The target was human Exocyst complex component 8, specifically its PH domain: YLVYNGDLVEYDADHMAQLQRVHGFLMNDCLLVATWLPQRRGMYRYNALYSLDGLAVVNVKDNPPMKDMFKLLMFPESRIFQAENAKIKREWLEVLEDTKR

The starting nanobody, numbered sequentially along its chain, was: QVQLVESGGGLVQPGGSLRLSCAASGFTFSYHQMNWVRQPPGKGLEWVSAIENSGSTTYYADSVEGRFTIIRDNDKKMVYLQMTSLKTEDTAVYYCARVSVEMGEEIRVYYEPEGQGTQVTVSS

Computed backbone of the complex, before any changes:
Amino acid sequence: YLVYNGDLVEYDADHMAQLQRVHGFLMNDCLLVATWLPQRRGMYRYNALYSLDGLAVVNVKDNPPMKDMFKLLMFPESRIFQAENAKIKREWLEVLEDTKR
Amino acid sequence: QVQLVESGGGLVQPGGSLRLSCAASGFTFSYHQMNWVRQPPGKGLEWVSAIENSGSTTYYADSVEGRFTIIRDNDKKMVYLQMTSLKTEDTAVYYCARVSVEMGEEIRVYYEPEGQGTQVTVSS
């Protein structure tokens, strides 16, 4: 069942650039990452699905202009996301850790 | 148990205004993007608007942008849809909804009405 969902902005740390806007759907056992379908407002295109068992969530310390970020690790993949603000980042970190347990 | 209770619909003339309300309970309201969807007579569900968890970011279907405003109050667990410049094509049953995810061979993301909806009729 769905526990939490919200928008995130994916960030490319190697090029110090915003990659894309995504939407995260946290279920009780997995995390679905999806993107918008521009021709069909309110529709999402599948991007990735992660089992929580193998997913690590890492805080990214604020270093302006890079703030409100966290990292998802699913070997060998690593993806960095920026939340809307510090409160939303904290919610993501809390809910991801609570749901993984 | 999850409940979404819509209200505020009615009969209005073209060009008129209405404000719809949705009272939420049974889930952590602030954890979820909230949406308005509508079902015109004899048609399927049509997405109308979305509002992110904090209330700061909003999205609208092209057909309603500039006329409708979505607002949420996380303390009161309420979602609102302020409708202005109403047209006859806005006639529908309006529902607030969370996003649902169907897990299977194919993954589907959709909006599932959980309440009875509220009827909006725009007619001369």

However plausible they seem, the structures and binding effects described here were all predicted, and none was measured.

The first design, S54H+I107F in the binder, came out level with the start in the prediction. H54 traded serine's hydrogen bond to target E84 for one to E91 and lay against that helix. F107 kept isoleucine's contacts with target L32 and Y46 and added Y44. Other contacts came and went, perhaps cancelling out, and the start remained the current lead.

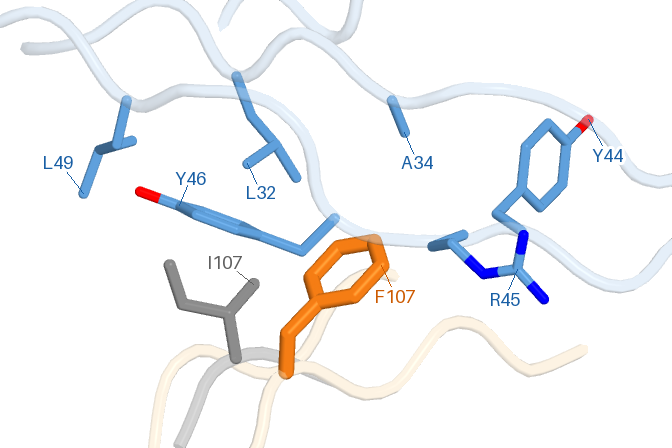
Binder change I107F, old side chain gray and new orange, with target residues including L32, Y44 and Y46 in blue. Each close-up shows one of several predicted models, with close polar atoms joined by dashes; the text goes by what most predictions agree on, which may be fewer bonds.

E52Y+N53F came out far behind. Binder E52 and N53 had hydrogen-bonded to the target backbone at D7 and N5, respectively, and the variant could not be placed reliably. Two aromatic rings may have been too bulky for this polar strand edge.

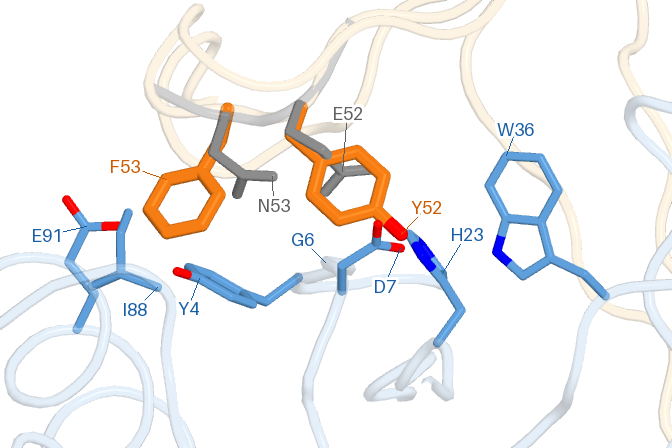
E52Y+N53F, overlaid on the earlier pose, beside target Y4, G6 and D7.

V101N+I107Y also fell far behind in the prediction. Binder V101 had rested on target F25, M27 and L32, and binder I107 on L32 and Y46. No dependable pose emerged. An amide on this greasy surface or crowding by tyrosine could have been responsible.

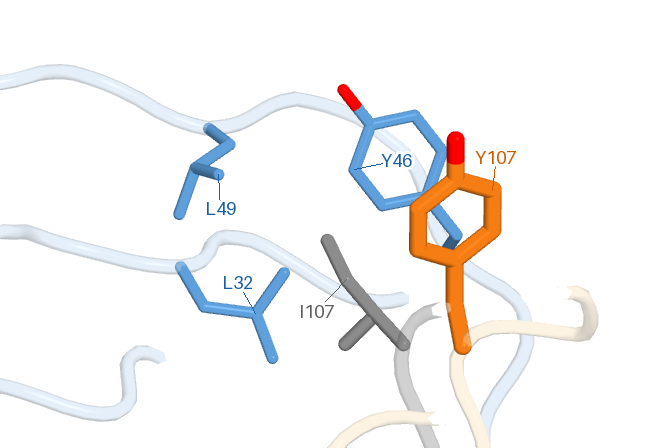
I107Y, overlaid on the earlier pose, with target L32, Y46 and L49.

H32R+M103L came out ahead and became the current lead. R32 stayed against target L2 and hydrogen-bonded to N5 instead of the V3 backbone. Leucine met target M27, whereas methionine had touched L49. Binder S54 also reached target I88, while binder Q33 lost its backbone bond to N5. Either the new polar contact or the relocated hydrophobic one might have helped.

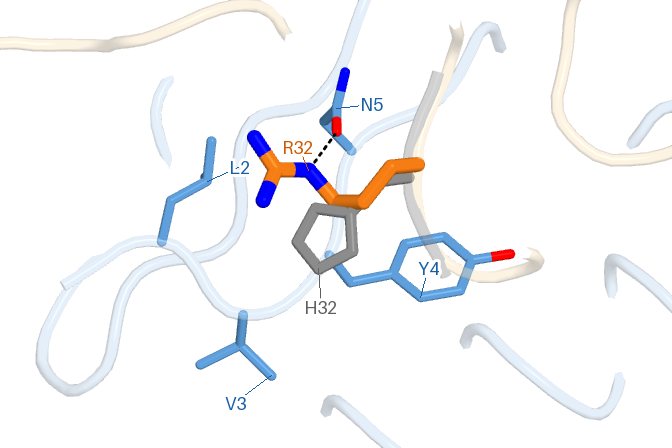
H32R alongside target L2, V3, Y4 and N5.

With Y31N+N53T, the design landed far behind the current lead. Binder Y31 had lain against target Y4, E91 and V95 while pairing its backbone with N5. The variant found no convincing placement. Asparagine probably could not cover the ring's surface, and threonine may have missed the backbone bond made by binder N53.

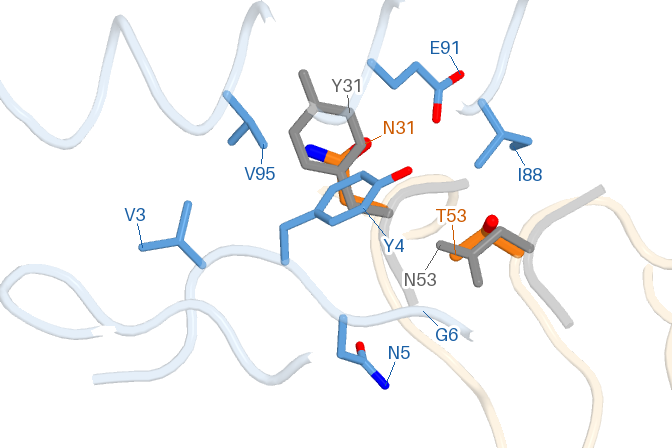
Y31N+N53T near target Y4, N5, E91 and V95.

The prediction put E52R+L103F behind. Arginine removed the binder acid beside target D7 and formed a salt bridge with E91, while F103 touched target L32 as well as M27. But the pose shifted: binder Y31 left target Y4, and both Y31 and R32 lost their bonds to target N5. Those losses seem to have outweighed the attractive charge pair.

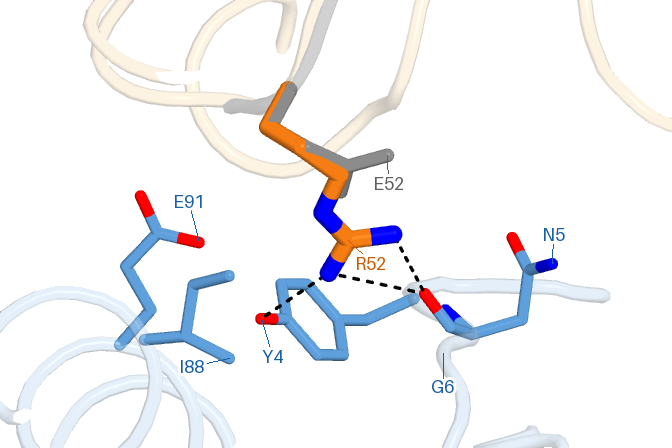
E52R, with the old binder overlaid on the new pose, near target Y4, N5 and E91.

S56D+Y111F finished about even and was not kept. Binder Y111 had only grazed the target loop around G42, and phenylalanine settled against G42 and W36. Aspartate, however, put a negative charge near target E84, and binder Y31 lost touch with V95. Repulsion may have offset better packing.

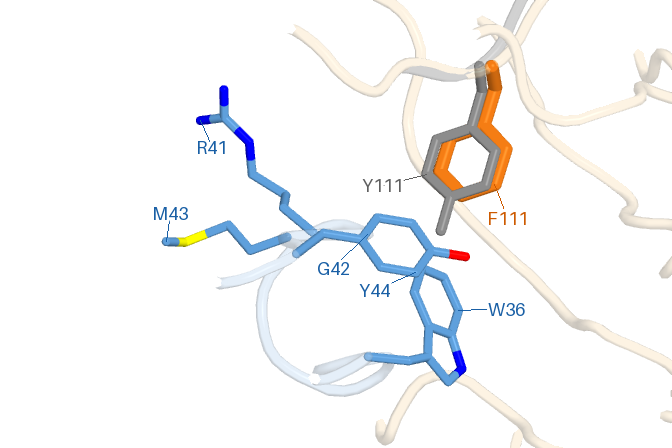
Y111F with target W36, G42, M43 and Y44.

G55E+Y111F moved ahead in the prediction, and both changes were carried forward. F111 again sat against target G42, and binder S54 gained packing with E84. Position 55 made no lasting target contact before or after. Dropping the hydroxyl plausibly let the ring lie closer to the loop, though an indirect effect of E55 could not be excluded.

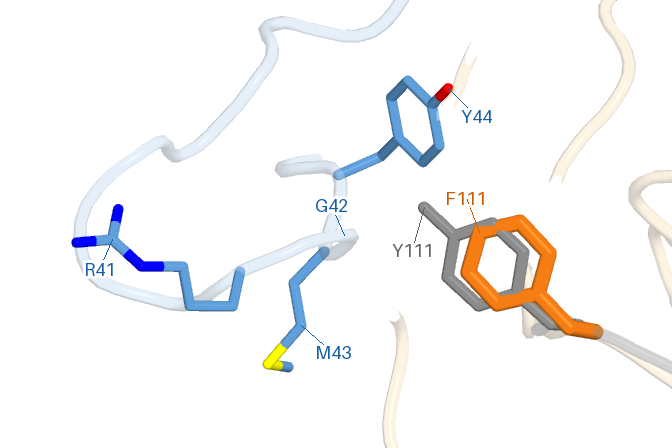
Y111F beside target R41, G42, M43 and Y44.

N53Y+I107L came out far behind. The changes removed the amide that bonded to the backbone of target N5 and reshaped the side chain facing L32 and Y46. With no trustworthy pose, the cause stayed uncertain, although replacing binder N53 was a recurring feature of large setbacks.

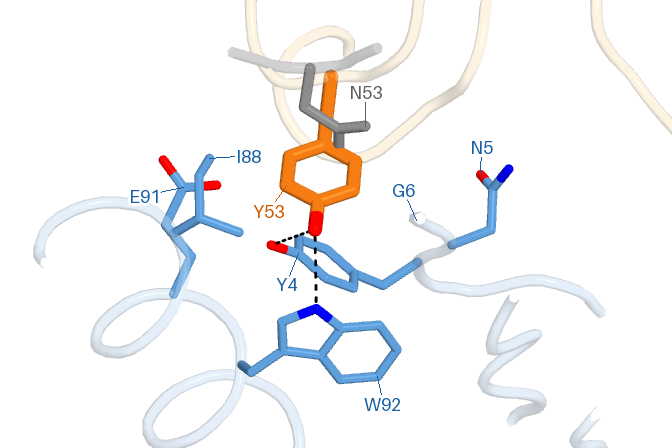
N53Y among target Y4, N5, G6 and I88.

N53Q+L103S trailed the current lead. Glutamine preserved the bond to the backbone of target N5, which may explain why this setback was milder. Serine gave up leucine's contact with target M27. The cost could have come from that lost packing, the longer and more flexible amide side chain, or both.

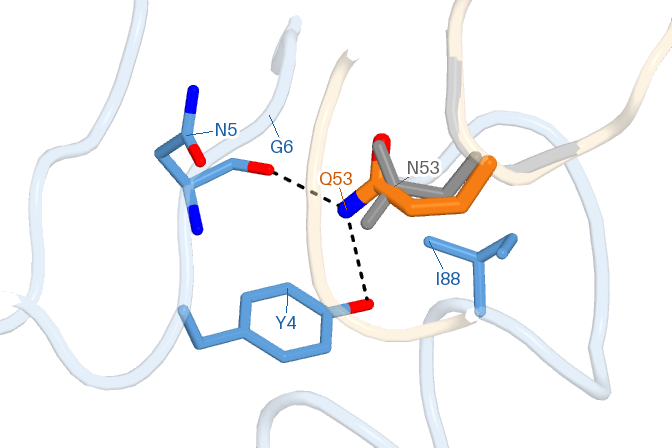
N53Q with target Y4, N5, G6 and I88.

Y31L+N53S ended far behind in the prediction. The binder could not be positioned with confidence. Leucine was hydrophobic but lacked the flat ring that had met target Y4, and serine was perhaps too short to reach the N5 backbone. Their effects could not be separated.

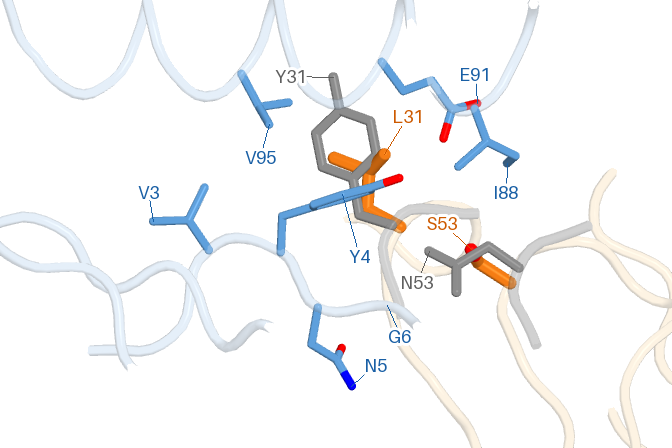
Y31L+N53S near target Y4, N5 and V95.

R32H+V109I came out ahead and took over as the current lead. The restored histidine kept arginine's contacts with target L2 and N5. Isoleucine, one carbon larger than valine, held target F25 and Y44 and also reached L32. Binder V99 gained target Y44, binder V101 gained L32, and binder Q33 recovered its backbone bond to N5. Fuller hydrophobic packing was a likely contributor, though histidine may have shared the credit.

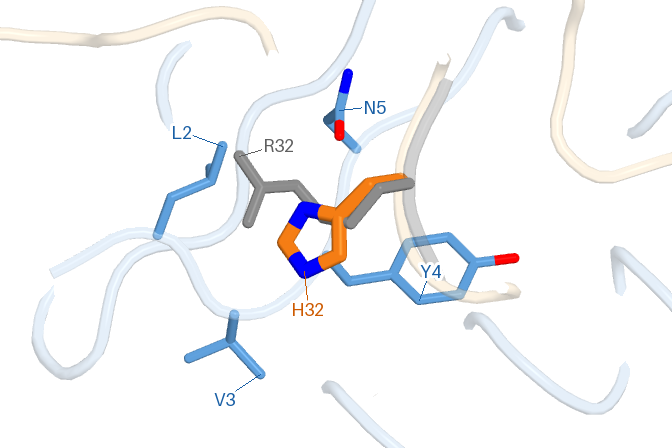
R32H alongside target L2, V3, Y4 and N5.

H32M+F111N made no clear difference, so the current lead stood. Methionine lost the hydrogen bond to target N5 but lay against L2 and V3, while asparagine let go of target G42. Either the new packing compensated, or the lost contacts mattered little.

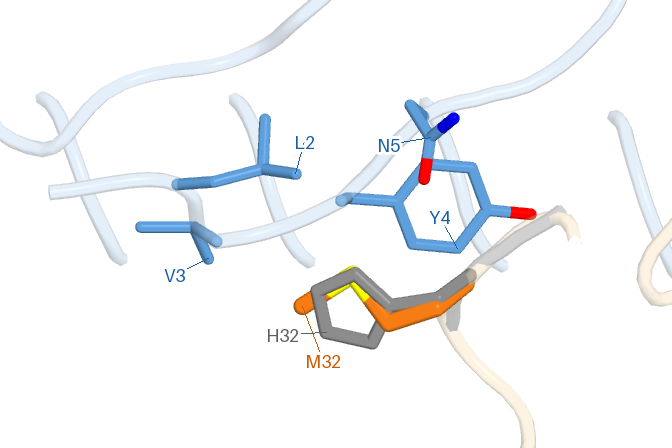
H32M with target L2, V3, Y4 and N5.

I107F+I109L slipped behind in the prediction. F107 touched the same target residues as before, L32 and Y46. L109 kept target F25 and Y44 but lost L32, as did binder V101. Because I107F had earlier appeared in a neutral pair, suspicion fell on the altered branching at 109.

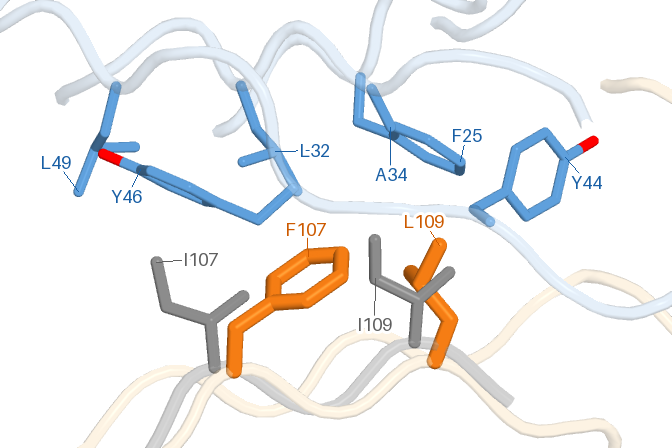
I107F+I109L over target F25, L32, Y44 and Y46.

H32Y+S56H roughly tied with the current lead and was set aside. Y32 lay against target L2 and V3 and hydrogen-bonded to their backbone in place of N5. H56, like serine, only brushed target E84. Both binder positions appeared tolerant.

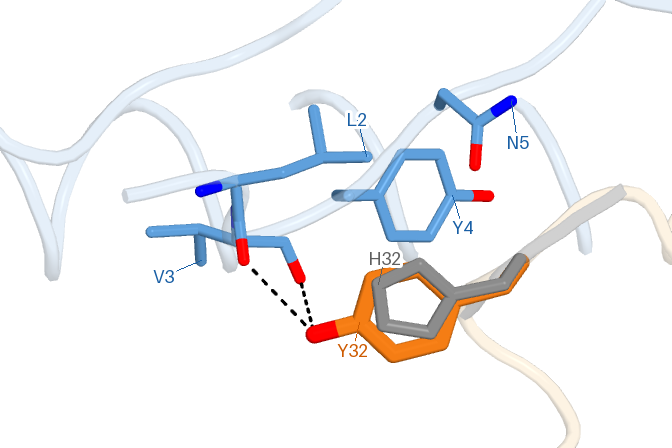
H32Y beside target L2, V3, Y4 and N5.

S54V+S56G dropped far behind. Valine touched target I88 but lost serine's hydrogen bond to E84, and glycine gave up a faint contact there. Packing of binder E52 on target G6 and binder V99 on Y44 also vanished. The design with S54H had lost the E84 bond without falling behind, but had bonded to E91 instead, so a polar partner for position 54 may have mattered. Glycine may also have loosened the binder's loop.

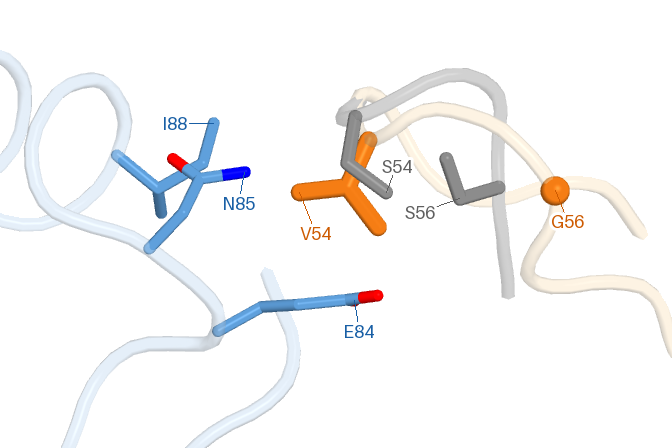
S54V+S56G near target E84, N85 and I88.

The best design overall carried G55E+M103L+V109I+Y111F, with position 32 back at histidine. It came out far ahead of the start in the prediction, with moderate confidence in its modelled interface.

Its sequence was: QVQLVESGGGLVQPGGSLRLSCAASGFTFSYHQMNWVRQPPGKGLEWVSAIENSESTTYYADSVEGRFTIIRDNDKKMVYLQMTSLKTEDTAVYYCARVSVELGEEIRIYFEPEGQGTQVTVSS

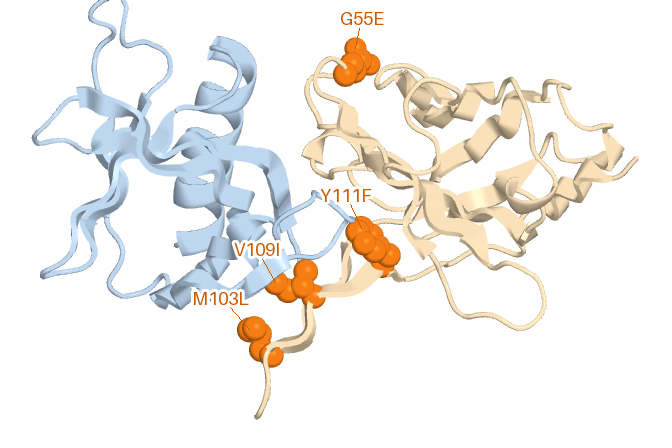
The final complex, target pale blue and binder pale orange, with side chains differing from the start as orange spheres.

The predictions favored a binder that held two neighboring surfaces. Along the target strand around N5 and D7, they preferred an aromatic binder Y31 and hydrogen bonds from Q33, E52 and N53, with Y59 bonding to target D7 and a polar S54 reaching target E84. Every design replacing N53 fell behind, although none changed it alone.

Over target F25, M27, L32, Y44 and Y46, they favored aliphatic binder side chains: valines at 99 and 101, leucine at 103, and isoleucines at 107 and 109. Binder W47 and F111 covered the target loop at G42, though position 111, like 32 and 56, allowed some variety. The changes to avoid appeared to be bulky residues at 52 and 53, loss of the ring at 31, polar residues at 101 or 103, removal of both serines at 54 and 56, and new contacts gained at the expense of the backbone pairing with target N5.